User: I have a nanobody designed against a winged helix-turn-helix domain from Prevotella. How does it sit on the target?

Target: MVEKKNVTKTTTKRTATKKACVKKAPVKVDLSSENVGFKAGDVYNALVAENRGLAVSEIAKTANISIEEAYLGIGWLLKEGKINSEDEKLVLA

Starting nanobody: QVQLVETGGGLVQPGGSLRLSCTASGFISSSSFLTWYRQAPGKQRELVAVINYSGSRANYTDSVRGRFTISRDNTKNMVYLQMNSLKPEDTAVYYCNVYFSDSWGQGTQVTVSS

The two are predicted to dock like this:
């Protein structure tokens, strides 16, 4: 982890009371179809466990996966017809 | 269409073990995952375990991780679920399926009761 190009160069955007100086480094996401398939299962079970519409960030937290991984699993489940998108939340179909 | 037959369920005491078996017949894509789901009375069916085609990688829902093991034998078109350290909360009908398929077999009942 030598190179962090994702550093917050545009730091002086308008800010809340306390600046957020450092963001987590990007995690390399495994884009293999196999890994994406496993992430679909993680997303599915998060939605089953909460039994309500969830935002992507809530899915990622519940499933203990990254936001990037949550989007990959969501894409799989949308293609399979197992979830729907409603008002920026995902719901079981 | 793929047809699925689940066997191996039964009544077992807490802490006990069971091994479920599933015979899959019909065409299964080489890119398809195989899965075990379960459904307890009054609850939605949940994904319990999933295994890739080769059998080299599996994943589990948190409540069974470390206690359940999914495996497959592609020469026999079988998938298995070894369930150890069973708890009353594991009581459900267990189903095997191709990942996210809408076609369901009859399932096999697992009851964990003292």
């Amino acid at each position: 982890m030598v190179e962090k190009k994702n550093v917050t160069k545009t730091t002086t955007k308008r800010t809340a009371t306390k600046k957020a100086c450092v963001k987590k480094a990007p995690v390399k996401v495994d884009l293999s179809s196999e890994n994406v398939g496993f992430k679909a299962g993680d997303v599915y079970n998060a939605l089953v466990a909460e039994n309500r519409g969830l935002a992507v960030s809530e899915i990622a937290k519940t499933a203990n996966i990254s936001i990037e991984e949550a989007y990959l699993g969501i894409g799989w489940l949308l293609k399979e017809g197992k979830i729907n998108s409603e008002d920026e939340k995902l719901v079981l179909a | 269409q793929v047809q699925l037959v689940e066997t191996g369920g039964g009544l077992v005491q807490p802490g006990g073990s069971l091994r479920l078996s599933c015979t899959a017949s019909g065409f299964i894509s080489s890119s398809s995952f195989l899965t075990w789901y379960r459904q307890a009375p009054g609850k939605q069916r949940e994904l319990v375990a999933v295994i890739n085609y080769s059998g080299s990688r599996a994943n589990y829902t948190d409540s069974v991780r470390g206690r359940f093991t999914i495996s497959r034998d592609n020469t026999k078109n079988m998938v298995y679920l070894q369930m150890n350290s069973l708890k009353p909360e594991d009581t459900a009908v267990y189903y095997c399926n191709v990942y996210f398929s809408d076609s369901w077999g009859q399932g096999t009942q697992v009851t964990v009761s003292s």

Model: It covers a mostly helical surface. With each chain numbered sequentially, not by an antibody scheme, binder F33, V50, N52, R57 and N59 surround target F38. Binder N52, R57 and N59 also hydrogen-bond to target E34, N35 and D42, respectively, and framework L47 meets target Y44 and N45.

In CDR3, Y99 lies against target G37 and W76 and hydrogen-bonds to the backbone of G37 and G41. Binder F100 contacts target A40, Y44, L77 and K82, and binder D102 forms a salt bridge with that lysine. All structures and effects described here come from computation, not experiment.

User: What happens in the first trial, V50P/A58T?

Model: Predicted affinity increases, and this becomes the parent sequence, the design that further mutations build on. Proline rests against target F38 as valine did, while position 58 still only grazes it. A backbone hydrogen bond appears between binder R45 and target Y44, and one between binder F100 and target K82 disappears. These contacts do not clearly explain the gain.

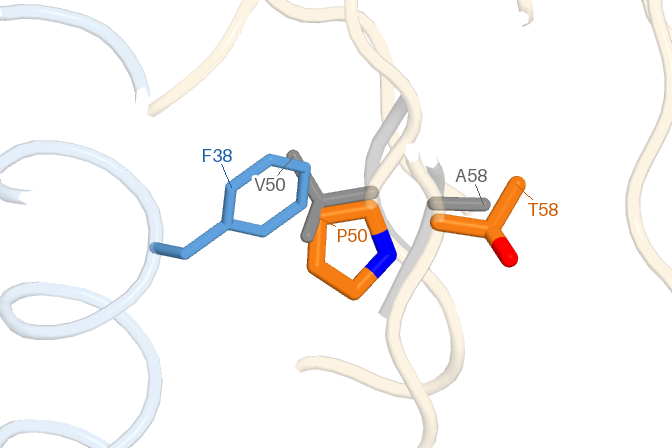
V50P/A58T beside target F38, with old side chains gray, new ones orange and target residues blue. The close-ups each come from a single predicted structure, whose polar contacts are dashed; only those that persist from model to model count as bonds in the text.

User: What about P50E/Y99S?

Model: It is predicted to bind far worse, and the model cannot place it reliably. Glutamate may bury a charge against target F38, while serine may be too small to cover target G37 and W76.

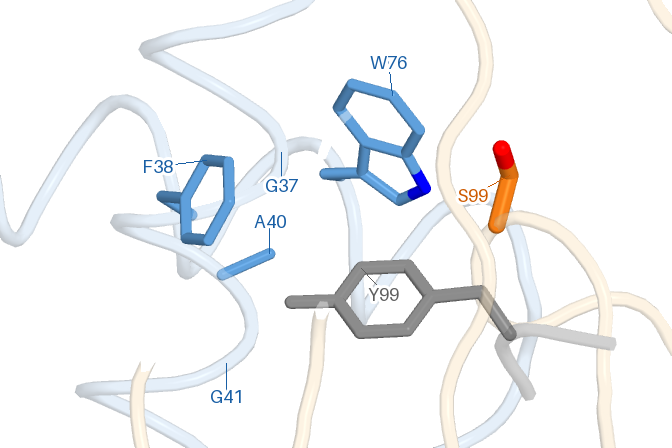
Y99S with target G37, G41 and W76.

User: And P50L/Y99F at the same positions?

Model: Predicted affinity decreases sharply. Phenylalanine still covers target G37 and W76 but lacks the hydroxyl for the backbone hydrogen bonds. Leucine still meets target F38, though its bulk may fit poorly there. The trial cannot separate these effects.

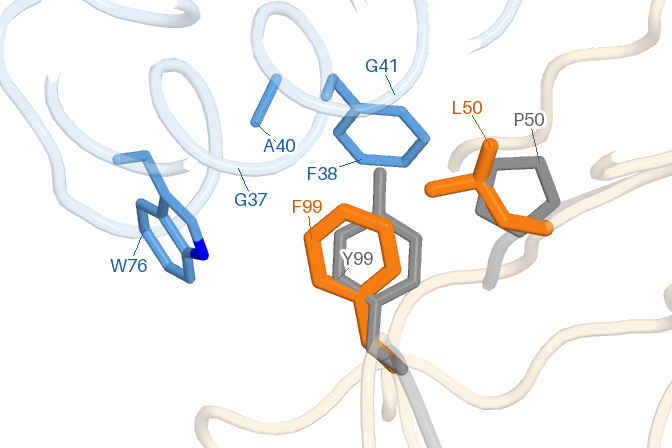
P50L/Y99F with target G37, F38, G41 and W76.

User: How does S31D/N52V fare?

Model: It is predicted to bind better, so both mutations join the parent sequence. Position 31 has no stable target contact before or after. Valine gives up asparagine's hydrogen bond to target E34 and lies against both E34 and F38. Binder R57 trades its bond to target N35 for a salt bridge with D30, a hydrogen bond to S32 and contact with E34, while binder R45 loses its bond to target Y44. Valine may help the arginine settle, though neither mutation is tested alone.

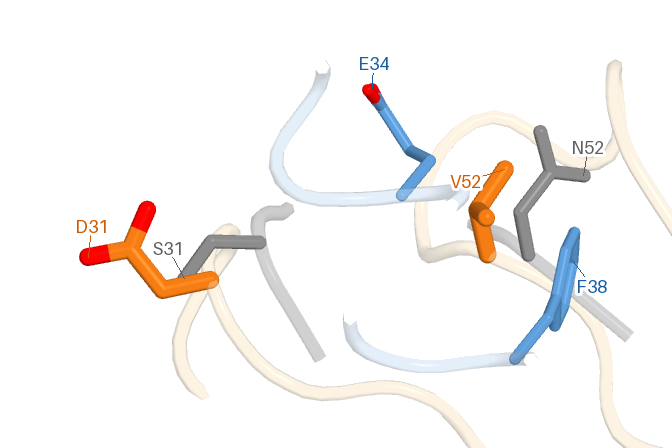
S31D/N52V with target E34 and F38.

User: What does Y99W/S101D do?

Model: It lowers predicted affinity. Tryptophan touches target G41 and W76 but loses tyrosine's contacts with G37 and its bond to G41. Aspartate loses serine's faint contact with target K82. The larger ring may fit less well against the helix.

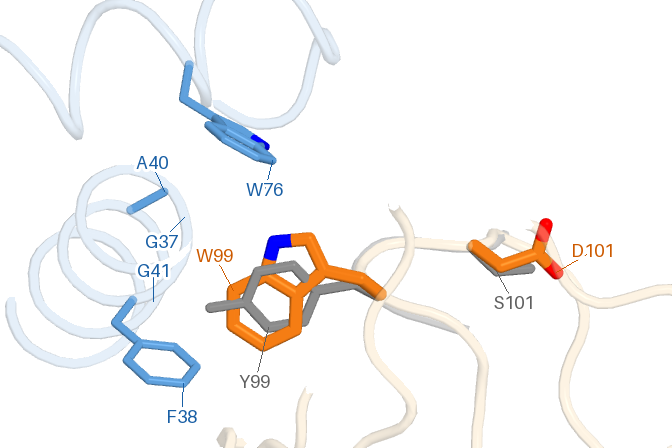
Y99W/S101D with target G37, G41 and W76.

User: What comes of V52T/F100G?

Model: Binding becomes less likely, by the model. Threonine preserves valine's contacts. Glycine keeps the backbone bond to target K82 but vacates the patch formed by A40, Y44, L77, E80 and K82, and the lost nonpolar contact is a plausible cost. Binder R57 also loses target D30, and binder Y99 its bond to G41.

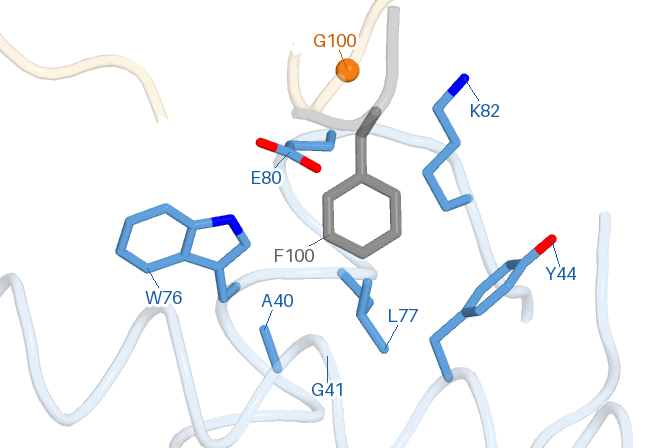
F100G with target A40, Y44, L77, E80 and K82.

User: How about R57P/T58I?

Model: Predicted affinity falls steeply. In the parent sequence, R57 forms salt bridges with target D30 and E34 and a hydrogen bond with S32. Proline touches E34 and F38 but supplies none of those polar links, which probably matters more than the change at 58, still at the edge of F38.

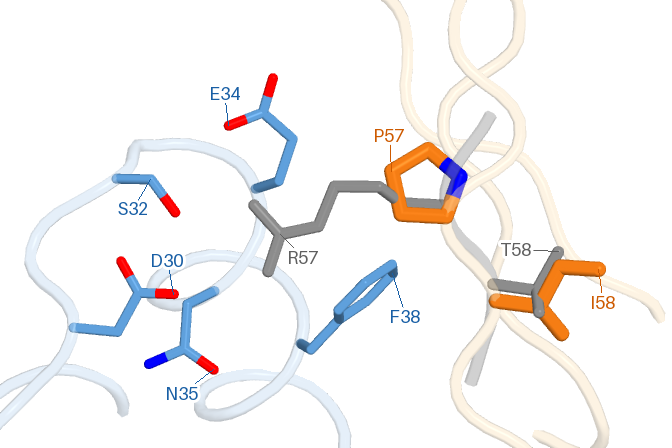
R57P/T58I with target D30, S32, E34 and F38.

User: And R57N/N59G?

Model: This variant is predicted to bind much worse. Asparagine, short and neutral, retains only the contact with target F38. Glycine loses the hydrogen bond to target D42 and most of its contact with F38, so both mutations may contribute.

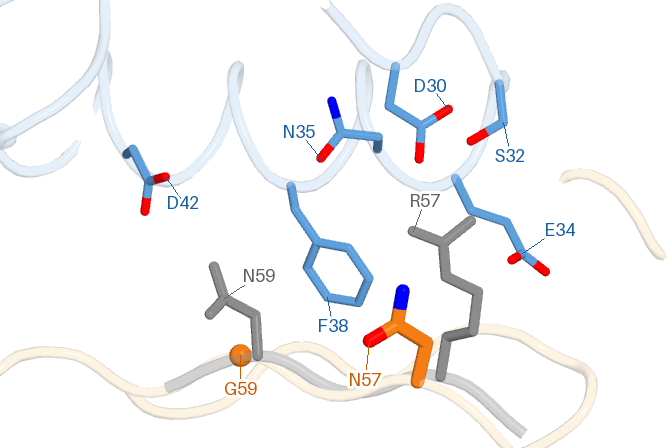
R57N/N59G with target D30, E34, F38 and D42.

User: What is the result of V52G/F100Y?

Model: The model finds binding far less likely and gives no dependable arrangement. Glycine removes the side chain that met target E34 and F38, and tyrosine adds a hydroxyl that the patch around target L77 may not accommodate.

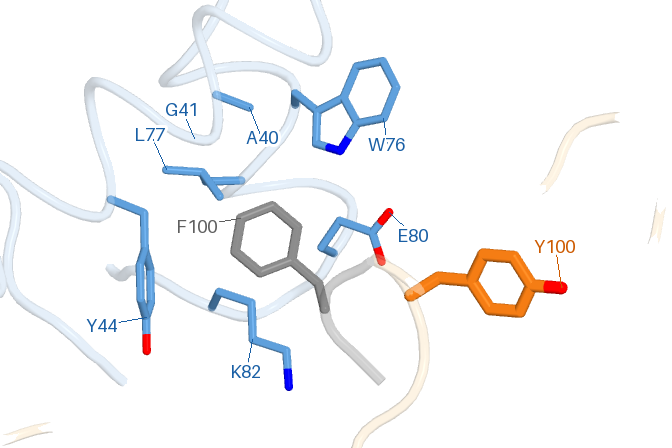
F100Y, laid onto the parent sequence's pose, with target Y44, L77 and K82.

User: What about F33I/P50V?

Model: Predicted affinity decreases greatly, leaving no trustworthy pose. Valine at 50 is compatible with the starting interface, so suspicion falls on F33I. A branched side chain may not replace the flat ring lying across target E34, G37 and F38.

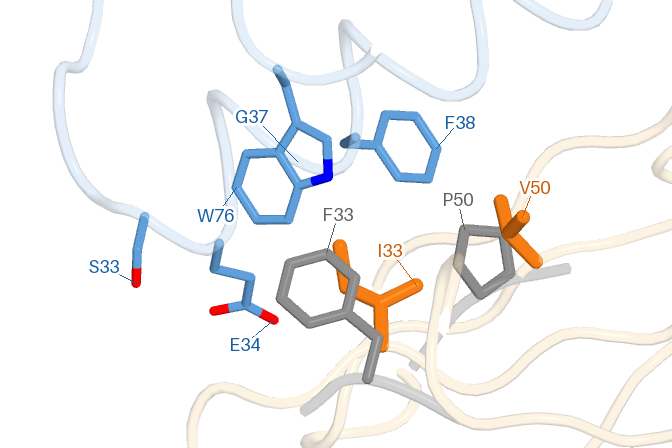
F33I/P50V with target E34, G37 and F38.

User: And P50V/Y99R?

Model: It is predicted to bind far worse, and its placement is uncertain. Since valine restores the starting residue, arginine is the likelier cause, bringing a charge to the uncharged surface at target G37, G41 and W76.

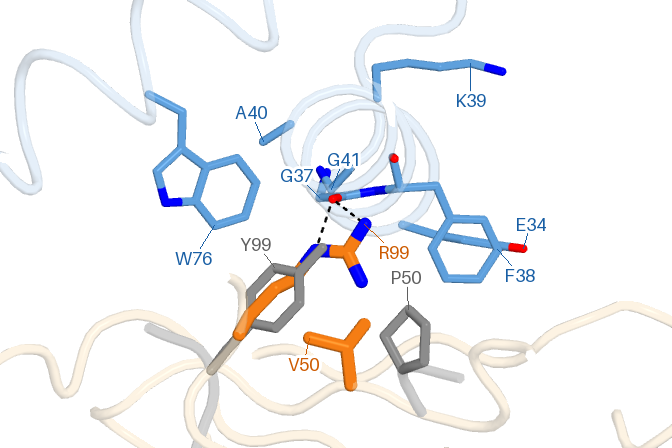
P50V/Y99R with target G37, F38, G41 and W76.

User: How does T58S/Y99L compare?

Model: Predicted affinity is about the same, and the parent sequence stays. Serine skims target F38 as threonine did. Leucine loses both backbone hydrogen bonds and the contact with target W76, only brushing G37, and binder R57 loses its bond to target S32. The contacts do not explain this tolerance, but it suggests that tyrosine's hydrogen bonds are dispensable.

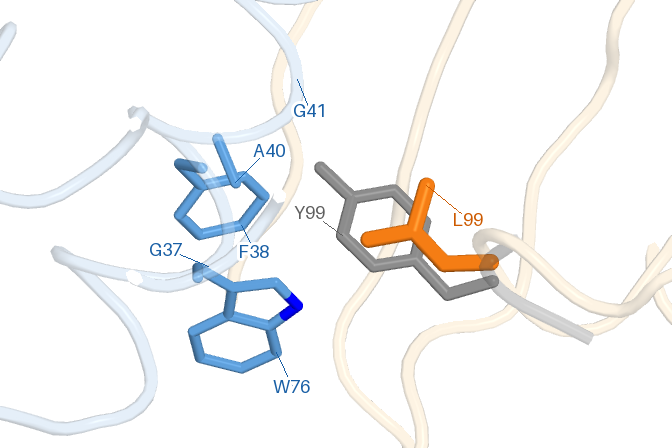
Y99L with target G37, G41 and W76.

User: What happens with V52S/R57L?

Model: There is a large drop in predicted affinity. Serine keeps target E34 but loses F38. Leucine touches both, yet cannot make arginine's salt bridges or hydrogen bond, suggesting that nonpolar contact alone is insufficient at 57.

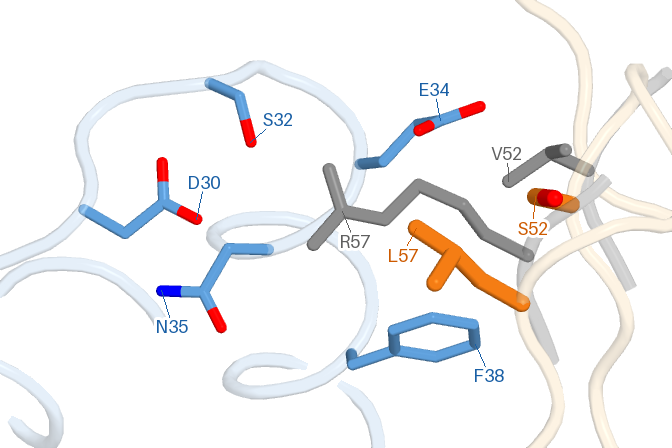
V52S/R57L with target D30, S32, E34 and F38.

User: And with V52Y/R57M?

Model: Binding is much less likely, by the model. Tyrosine contacts only target E34, and methionine loses arginine's polar links and scarcely reaches F38. Binder N59 also comes away from F38. New contacts from binder S56 to target E34 and binder L47 to target N45 apparently do not compensate.

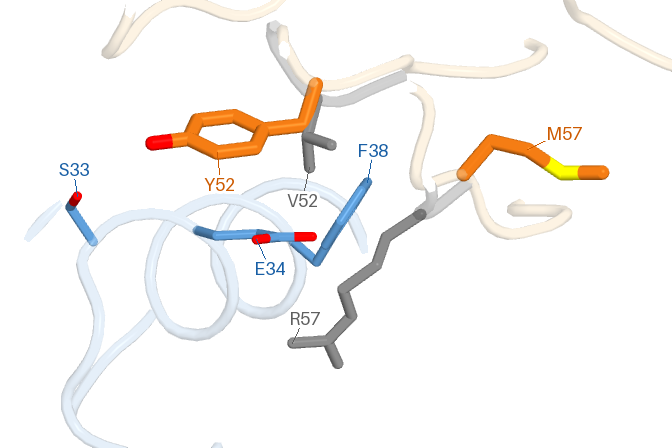
V52Y/R57M, with the old binder laid onto the new pose, beside target S33, E34 and F38.

User: What does V52L/S101E do?

Model: It greatly reduces predicted affinity. Leucine loses target F38, glutamate finds no lasting partner, and binder R57 loses its bonds to target S32 and E34. A longer side chain at 52 may displace the arginine, although an effect of the added charge at 101 remains possible.

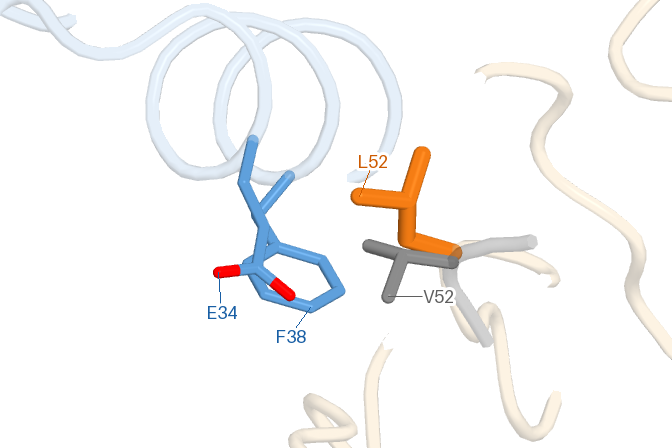
V52L with target E34 and F38.

User: How about D31T/Y99R?

Model: The pair is predicted to bind far worse, with no reliable docking. Binder D31 has no persistent target contact to lose, and both trials containing Y99R end alike, which points to arginine being unsuitable there.

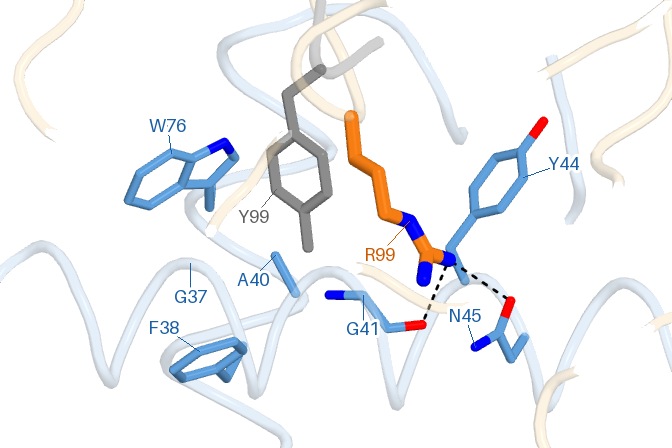
Y99R with target G37, G41 and W76.

User: What follows from V52I/F100I?

Model: Predicted affinity drops sharply. Binder I100 retains target Y44, L77 and K82 but no longer reaches A40 or E80. Binder I52 keeps valine's contacts, yet R57 loses its hold on target S32 and E34. Either reduced coverage at 100 or crowding beside the arginine could be responsible.

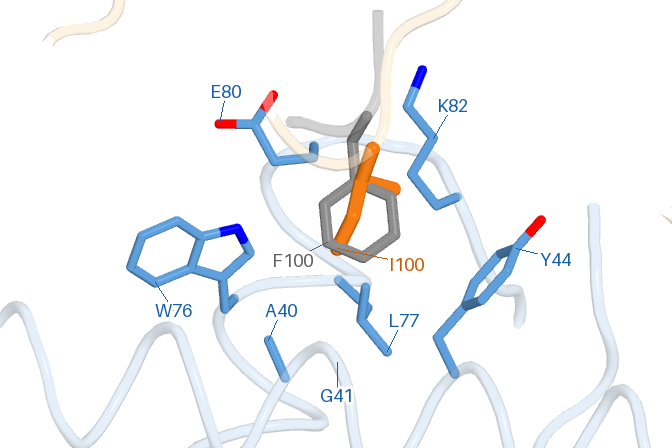
F100I with target A40, Y44, L77, E80 and K82.

User: What about R57S/T58Y?

Model: By the model, it is far less likely to bind. Tyrosine gains a hydrogen bond to target K39 and contact with D42, but serine keeps only a glancing touch on F38. Losing arginine's network seems to outweigh the additions.

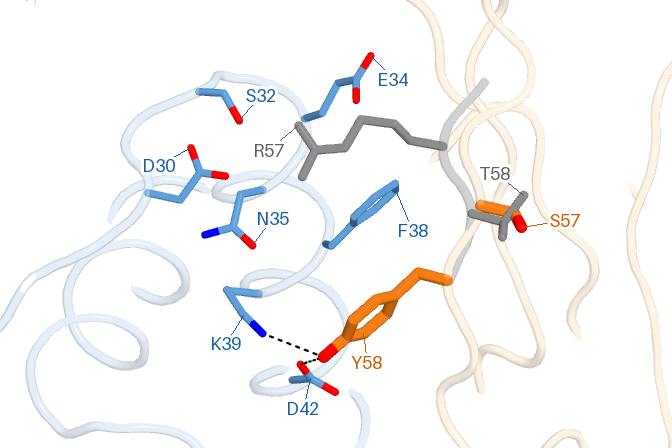
R57S/T58Y with target D30, E34, F38, K39 and D42.

User: And R57Y/D102S?

Model: Predicted affinity decreases by a wide margin. Tyrosine lies against target E34 and F38 without arginine's salt bridges, and serine loses the bridge to target K82. Binder Y99 also loses its bond to target G41. Removing charge pairs from two loops probably accounts for the drop.

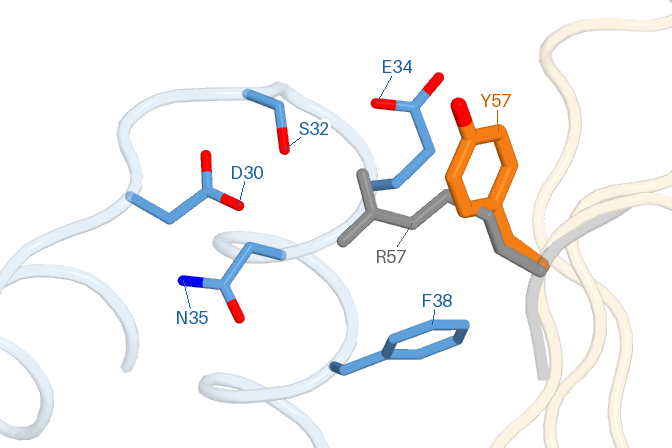
R57Y with target D30, S32, E34 and F38.

User: Which design comes out best overall?

Model: The parent sequence carrying S31D/V50P/N52V/A58T. It is predicted to bind far better than the start, with moderate confidence in its modelled interface.

Final nanobody: QVQLVETGGGLVQPGGSLRLSCTASGFISSDSFLTWYRQAPGKQRELVAPIVYSGSRTNYTDSVRGRFTISRDNTKNMVYLQMNSLKPEDTAVYYCNVYFSDSWGQGTQVTVSS

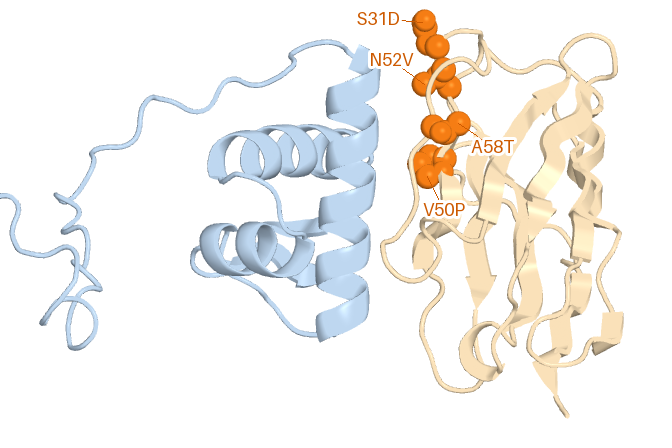
The final complex, with the target pale blue, the binder pale orange and the side chains of S31D/V50P/N52V/A58T as orange spheres.

User: What does this target want from a binder?

Model: The predictions favor a close fit around target F38, built from the binder's aromatic F33, compact P50 and V52, and N59, which also hydrogen-bonds to target D42. They favor a long, positive side chain at binder 57, where arginine reaches target D30, S32 and E34. Every variant replacing it is predicted to bind far worse.

In CDR3, they favor phenylalanine at 100 to cover the patch around target Y44 and L77, and an acidic residue at 102 facing target K82. Binder 99 suits tyrosine, with leucine tolerated alongside T58S.

They disfavor charge at binder 50 or 99, glycine, serine or anything larger than valine at 52, and acidic residues at 101. Because the mutations all come in pairs, each single-position preference remains an inference.